The target is ribonuclease P protein component 2 from a Candidatus Aenigmatarchaeota archaeon.

Target sequence: MREKKRYIVFRIHSEQPVPYHSLKSAIIDSLLEFLGENDFAKAKPRLIKNLCNGKEGFLQTSPKWVDPCKFALALVHQVADQKIIIQTIKVAGTIKSGKLALIANKKFP

Starting minibinder: SKEEKKERREELKAYLEEFKEEMEEFFDKQAEKETKDLPPEEKEKVEKKIERIKKKAIAVFEPRIEYAEKKETPDDIAETDFNDFDDYLDKNQ

Co-folded model of the target and the binder:
């Protein structure tokens, strides 16, 4: 019960897959700018590296911080010299549910 | 296929429009929440600050929505849509 988690499941619209380190840096910078350092520390947003493949990914946070984190993701417009759009596919309570949402979304790649 | 690319572009446009509305609602609710117990002077100050942030955030979406809308032909929305997005942003700076 302590530490309920939410997963913001997202898709990256870009010409080339986005390298993880560059993606993480851009997302963290946007989160810090949007939330500020104090709220960032409370939200504890975390990219899950093994679920990020350059075209999609998972950002873990808590229920209270989901909306601010979604918006910070959407404000990322460039990574590794590529213009990108990060689209939130689903806010999931489990990784399994998030993976199912990505499968459904791939029907229209 | 052209049909799949057109559907993806239309889905992206719909997403951007819906998400923009969600952001507007979020900022409106945040303004109400943060000013609820404030004296009128402080309330107006905080509301104006939040409105400025809201307008800056929304400005990210409008060029993207307009670009997606204008590139309705299937051949034009493929991989080049993201490359051309940069030119659109420069034009509107």
């Amino acid at each position: 019960m302590r530490e309920k988690k939410r997963y913001i499941v997202f898709r990256i619209h870009s010409e080339q897959p986005v390298p993880y380190h560059s993606l993480k840096s851009a997302i963290i910078d946007s989160l810090l700018e949007f939330l500020g350092e104090n709220d960032f520390a409370k939200a504890k947003p975390r990219l899950i590296k093994n679920l990020c493949n350059g075209k999609e990914g998972f950002l873990q946070t808590s229920p209270k911080w989901v909306d601010p984190c979604k918006f910070a993701l959407a404000l990322v417009h460039q990574v590794a010299d590529q213009k990108i759009i990060i689209q939130t596919i689903k806010v999931a309570g489990t990784i399994k549910s998030g993976k199912l949402a990505l499968i459904a979304n791939k029907k229209f790649p | 296929s052209k049909e799949e690319k057109k559907e993806r572009r239309e889905e992206l446009k719909a997403y951007l429009e819906e998400f923009k509305e969600e952001m507007e609602e979020f900022f409106d609710k945040q303004a109400e929440k943060e000013t609820k117990d404030l004296p009128p002077e402080e309330k107006e100050k905080v509301e104006k600050k939040i409105e400025r942030i809201k307008k800056k955030a929304i400005a990210v979406f409008e060029p993207r929505i307009e670009y997606a809308e204008k590139k309705e032909t299937p051949d034009d929305i493929a991989e080049t849509d993201f490359n051309d997005f940069d030119d659109y942003l420069d034009k509107n700076q």

Every structure and binding effect below is a computer prediction, not a measurement.

## Binder positions 26 and 64

What happens on changing phenylalanine 26 to methionine and arginine 64 to tyrosine? The variant is predicted to bind more weakly than the starting design, which remains the incumbent. Phe26, in the first helix, rests against the target's Phe34, Pro68 and Phe71. Arg64, in the second, hydrogen-bonds to the target backbone at Ala74 and Val76. The variant's placement is uncertain, but disturbing either patch could explain the loss.

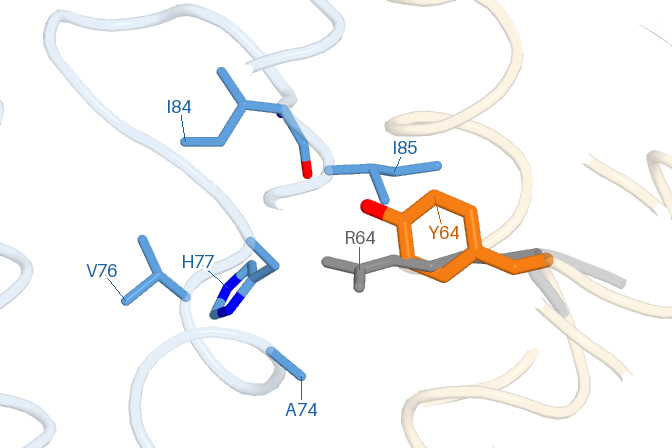
Arginine 64 to tyrosine, overlaid on the earlier pose near target Ala74, Val76 and His77, with the old side chain gray, the new orange and target residues blue. Here and below, any dashes link polar atoms that lie close in one sampled model; the text counts only contacts that most of the models share.

## Binder positions 11 and 26

How do glutamate 11 to serine and phenylalanine 26 to tyrosine fare? They are predicted to be harmless, without displacing the incumbent. Glu11 only grazes the target's Phe108, and tyrosine keeps an aromatic ring at 26. That may explain the tolerance, though the new contacts are unresolved.

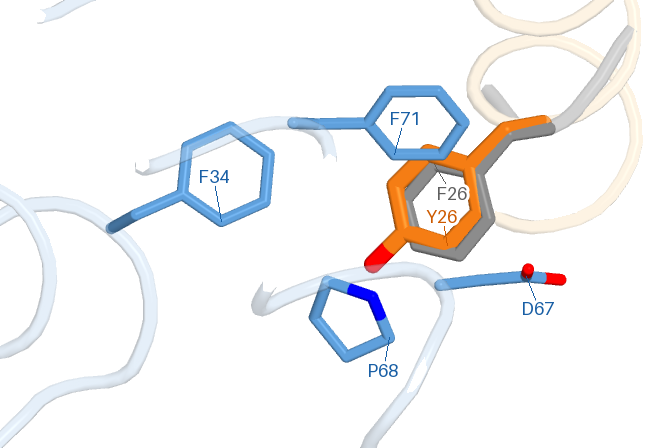
Phenylalanine 26 to tyrosine, with target Phe34, Pro68 and Phe71.

## Binder positions 7 and 8

What about glutamate 7 to tyrosine and arginine 8 to lysine, early in the first helix? Predicted binding is about the same, and the incumbent stays. Both original residues lean on the target's Phe108, and Arg8 lies near the like-charged target Arg11. In the shifted pose, Tyr7 brushes target Lys107 and Lys8 has no lasting partner, suggesting that the original contacts contribute little overall.

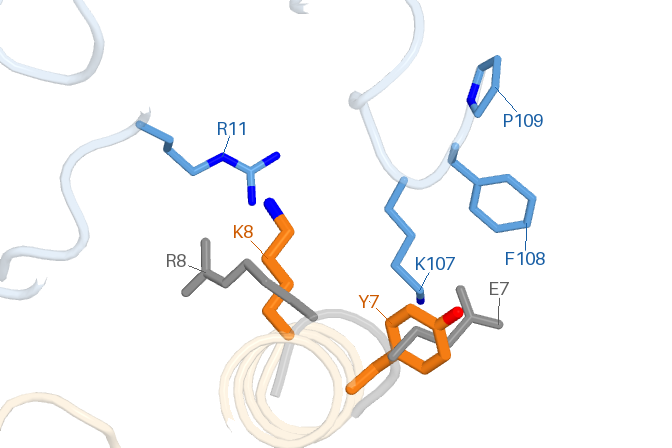
Glutamate 7 to tyrosine and arginine 8 to lysine, with target Arg11, Lys107 and Phe108.

## Binder positions 8 and 82

Do arginine 8 to methionine and phenylalanine 82 to tyrosine matter? The pair is predicted to be harmless but is not kept. Methionine removes the positive charge near the target's Arg11, while tyrosine preserves the loop ring that meets target Ile85. No dependable model shows where either settles.

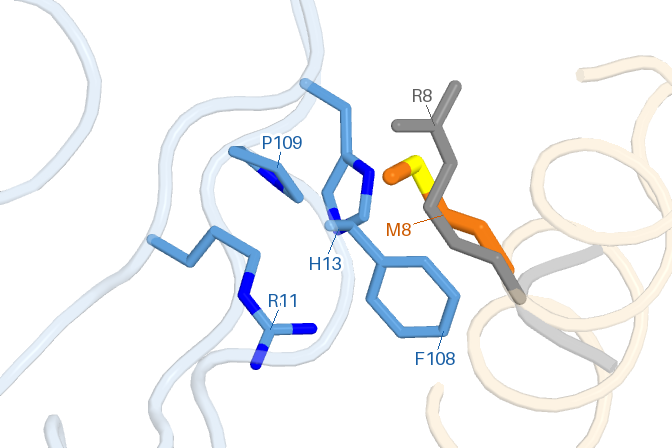
Arginine 8 to methionine, with target Arg11, Phe108 and Pro109.

## Binder positions 22 and 64

What follows from glutamate 22 to alanine and arginine 64 to glutamate? These changes are predicted to destabilize the complex and are dropped. Alanine cannot make Glu22's salt bridge to the target's Lys70, and glutamate cannot donate hydrogen bonds to backbone carbonyls as Arg64 can. Either may be responsible, as the variant's pose is unclear.

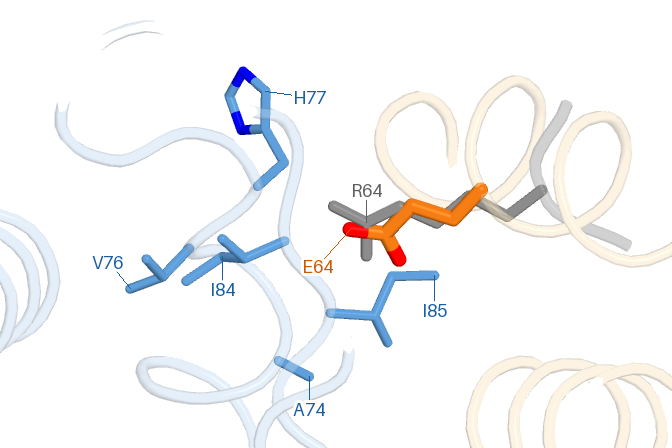
Arginine 64 to glutamate, with target Ala74, Val76 and His77.

## Binder positions 12 and 15

How does the first helix take leucine 12 to asparagine and tyrosine 15 to serine? Weaker binding is predicted, so the incumbent holds. Leu12 covers the target's strand residues His13 and Ile85, while Tyr15 lies against target Gln87 and hydrogen-bonds to the backbone of Thr88. Smaller, polar replacements probably cover this surface poorly, although their positions are uncertain.

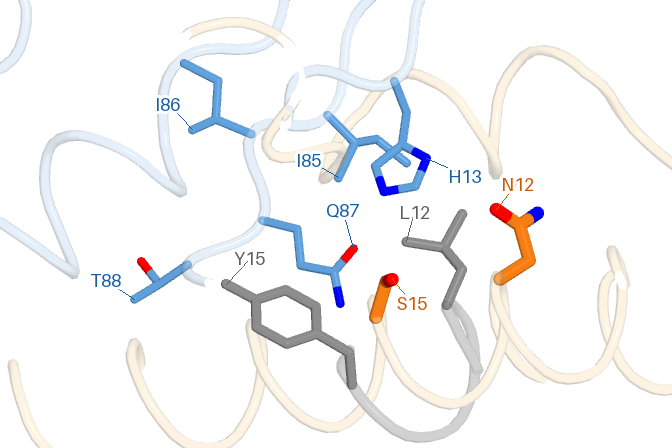
Leucine 12 to asparagine and tyrosine 15 to serine, overlaid on the earlier pose near target His13, Ile85 and Thr88.

## Binder positions 64 and 82

What do arginine 64 to histidine and phenylalanine 82 to lysine do? The predicted effect is neutral, and neither is adopted here. Histidine can still donate a hydrogen bond, while lysine puts a charge where a ring met the target's Ile85. Without a trustworthy pose, two small effects cannot be told from opposing ones.

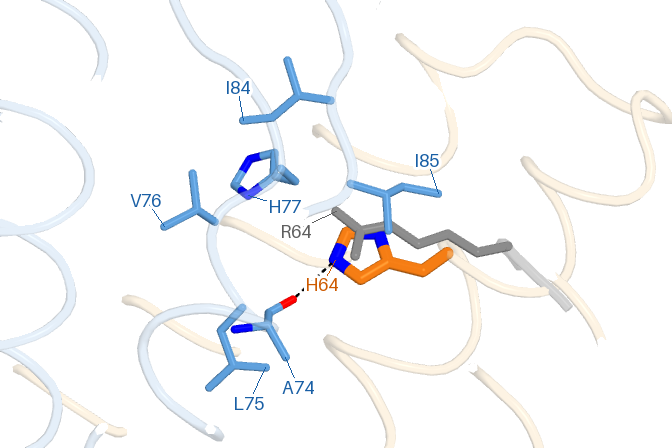
Arginine 64 to histidine, with target Ala74, Val76 and His77.

## Binder positions 11 and 64

And if glutamate 11 to serine accompanies arginine 64 to histidine? This variant is predicted to bind more tightly and becomes the incumbent. Ser11 has no persistent contact. His64 keeps arginine's hydrogen bonds to the target backbone at Ala74 and Val76, and its packing against His77 and Ile85. The binder shifts, bringing its Tyr67 against target Lys83. A compact ring may make the same bonds with less flexibility to lose, but neither change is tested alone.

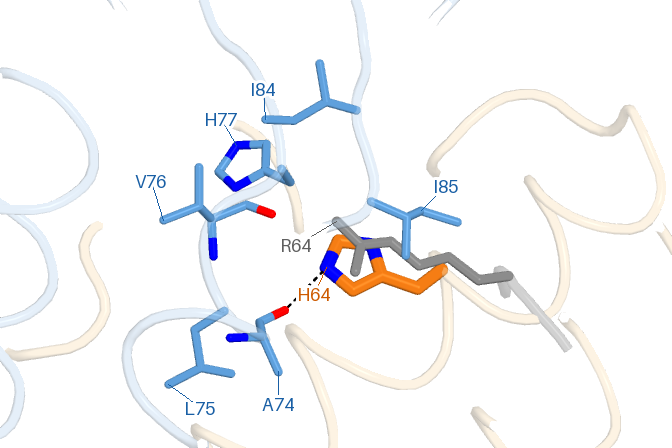
Arginine 64 to histidine, with target Ala74, Val76, His77 and Ile85.

## Binder positions 12 and 67

What comes of leucine 12 to lysine and tyrosine 67 to aspartate? They are predicted to be very harmful and are discarded. Leu12 and Tyr67 both touch the target's Ile85. Charged groups plausibly suit that nonpolar side chain poorly, though the variant cannot be placed reliably.

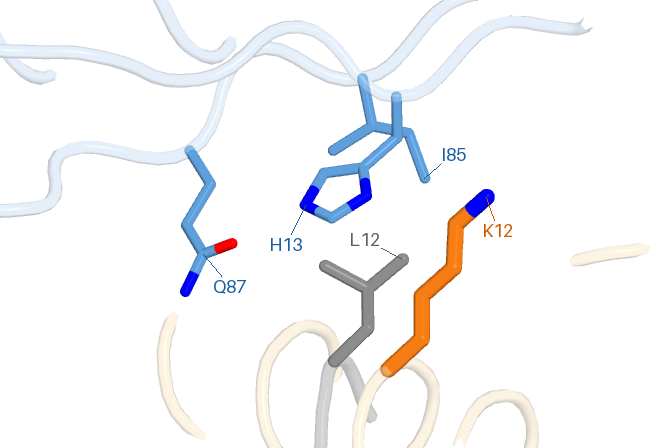
Leucine 12 to lysine, with target His13, Ile85 and Gln87.

## Binder positions 83 and 89

How about asparagine 83 to glycine and leucine 89 to tryptophan, both in the terminal loop? They are predicted to stabilize the complex greatly, giving a new incumbent. Neither original residue holds the target steadily, nor does Gly83, but Trp89 now lies against the target's Trp65. As the binder shifts, its Val60 backbone gains a hydrogen bond to target His77, and His64 gains one to target Lys83. The large ring may anchor the loop and glycine may let it bend, but their shares cannot be separated.

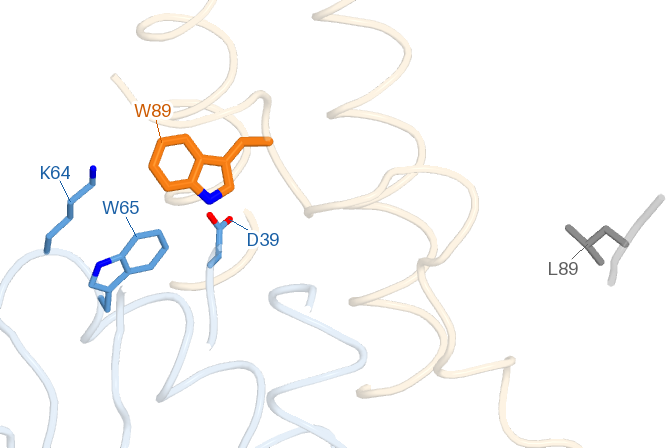
Leucine 89 to tryptophan, with the old binder overlaid on the new pose near target Asp39, Lys64 and Trp65.

## Binder positions 64 and 80

Where do histidine 64 to methionine and threonine 80 to histidine lead? Predicted binding is far weaker, and the incumbent remains. Met64 still nestles against the target's His77 and Ile85 but makes none of histidine's hydrogen bonds. Loop position 80 merely skims the target before and after, so the lost bonds are the likelier cause.

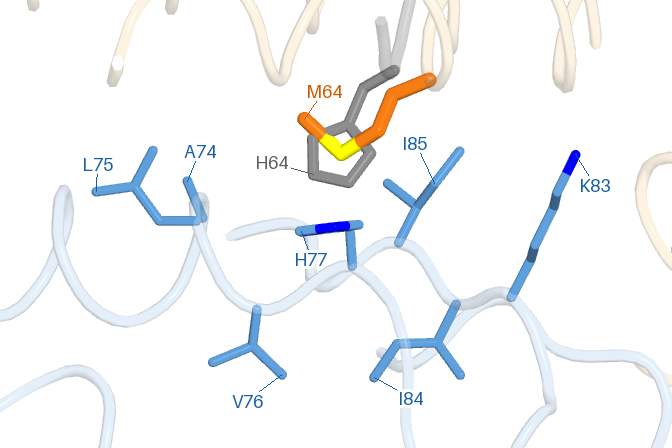
Histidine 64 to methionine, with target Ala74, Val76, His77 and Lys83.

## Binder positions 27 and 67

What results from phenylalanine 27 to tryptophan and tyrosine 67 to tryptophan? The variant is predicted to destabilize the complex severely and is set aside. Phe27 meets the target's Phe34, and Tyr67 its Lys83. Larger rings may crowd these sites, but the modelled arrangement is too doubtful to confirm it.

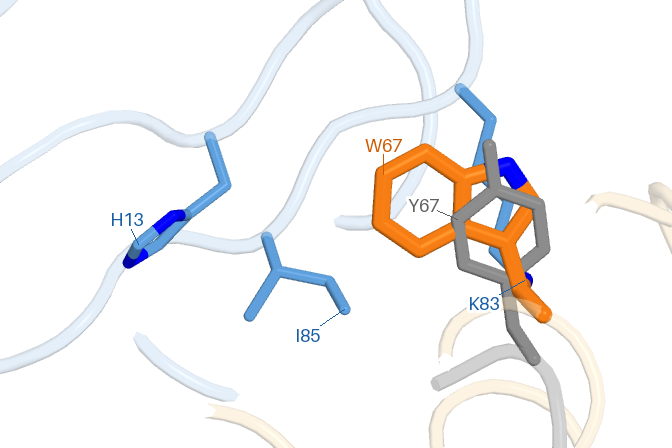
Tyrosine 67 to tryptophan, with target His13, Lys83 and Ile85.

## Binder positions 49 and 85

What is the effect of lysine 49 to arginine, in the second helix, and phenylalanine 85 to leucine, in the loop? Both are rejected, as the pair is predicted to be very harmful. Neither original residue consistently touches the target, and the variant has no clear pose, so contacts offer no explanation.

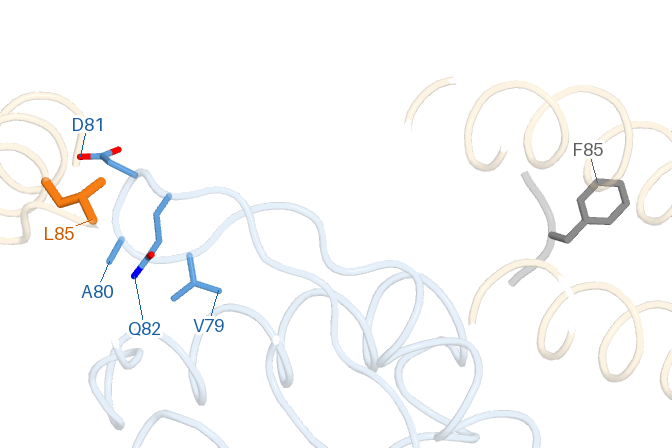
Phenylalanine 85 to leucine, overlaid on the earlier pose near target Val79, Ala80, Asp81 and Gln82.

## Binder positions 84 and 86

How does the loop respond to aspartate 84 to alanine and aspartate 86 to glutamine? The variant is predicted to bind much more weakly than the incumbent, which stays. Position 84 has no stable target contact either way, and 86 makes only glancing ones. Yet the binder moves, losing the hydrogen bonds from Val60 to target His77 and from His64 to target Lys83. The aspartates may help shape the loop.

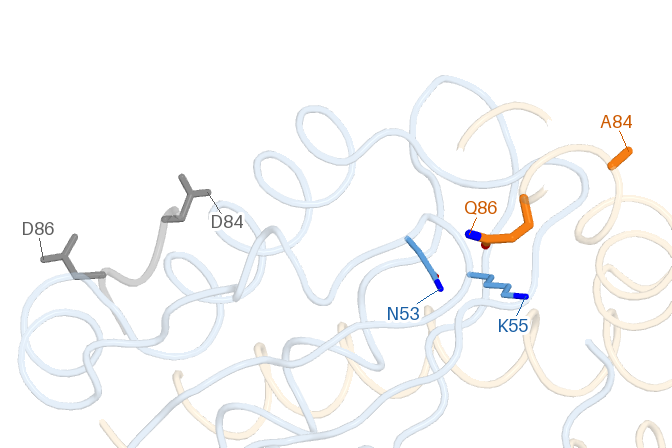
Aspartate 84 to alanine and aspartate 86 to glutamine, with the old binder overlaid on the new pose near target Asn53 and Lys55.

## Binder positions 60 and 85

What if valine 60 to isoleucine joins phenylalanine 85 to leucine? Strong destabilization is predicted, leaving the incumbent in place. Ile60 still touches the target's Leu75, but its backbone bond to His77 is gone, as are His64's bonds to target Val76 and Lys83. Leu85 stays clear of the target. Since both variants carrying it fare badly, Phe85 may support the binder's own fold.

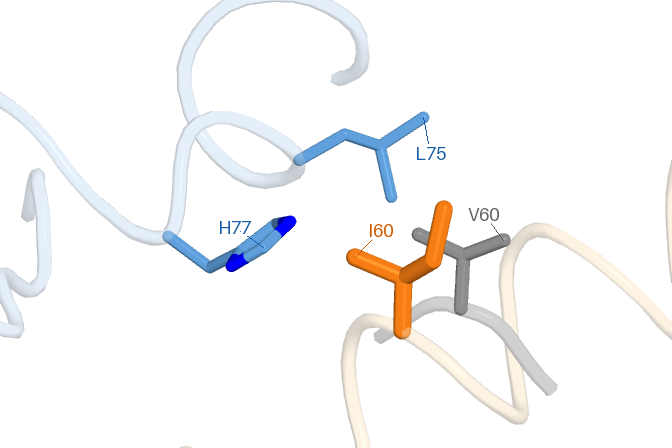
Valine 60 to isoleucine, with target Leu75 and His77.

## Binder positions 12 and 86

What do leucine 12 to isoleucine and aspartate 86 to glutamate bring? They are predicted to be highly harmful and are not carried forward. Ile12 keeps the target's His13 but loses Ile85, and Glu86 gives up aspartate's faint contacts. Hydrogen bonds from the binder's Val60 and His64 also break as the pose moves. Even with chemistry conserved, branching or length appears to matter.

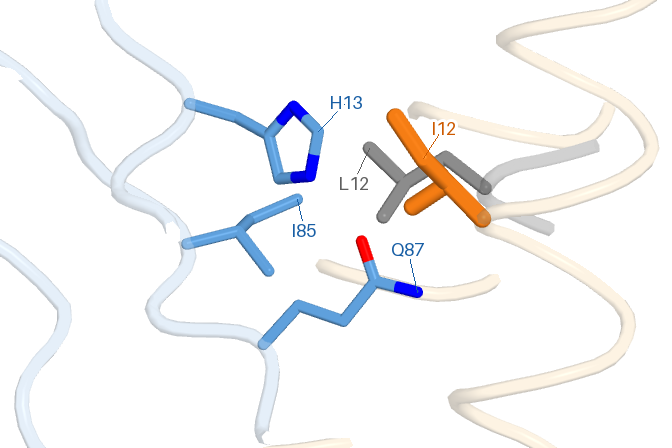
Leucine 12 to isoleucine, with target His13, Ile85 and Gln87.

## What the predictions favor

The best design carries glutamate 11 to serine, arginine 64 to histidine, asparagine 83 to glycine and leucine 89 to tryptophan. It is predicted to bind far more tightly than the start, with a confidently modelled interface.

Final sequence: SKEEKKERRESLKAYLEEFKEEMEEFFDKQAEKETKDLPPEEKEKVEKKIERIKKKAIAVFEPHIEYAEKKETPDDIAETDFGDFDDYWDKNQ

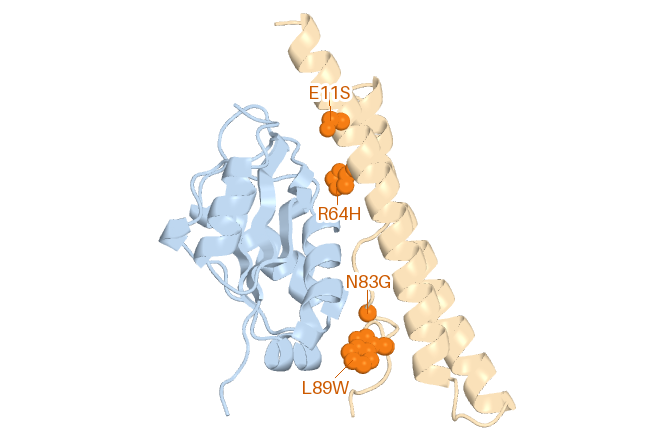
The final complex, with the target pale blue, the binder pale orange and the changed side chains as orange spheres.

The predictions favor nonpolar cover for the target's helical patch of Phe34, Phe71, Ala74 and Leu75, supplied by the binder's Phe19, Met23, Phe26, Phe27, Val60, Phe61 and Phe82. Binder Leu12 and Tyr15 cover the target's strands, Glu22 pairs with target Lys70, and Tyr67 and Trp89 lay rings against target Lys83 and Trp65. At binder position 64, the preference is for a hydrogen-bond donor that fits the target backbone at Ala74 and Val76, as histidine does.

Because changes come in pairs, individual cautions are tentative. The predictions argue against tyrosine, glutamate or methionine at binder position 64, replacing Leu12, and enlarging the rings at 27 and 67 together. They also favor leaving the binder's Asp84, Phe85 and Asp86 alone, however little these touch the target.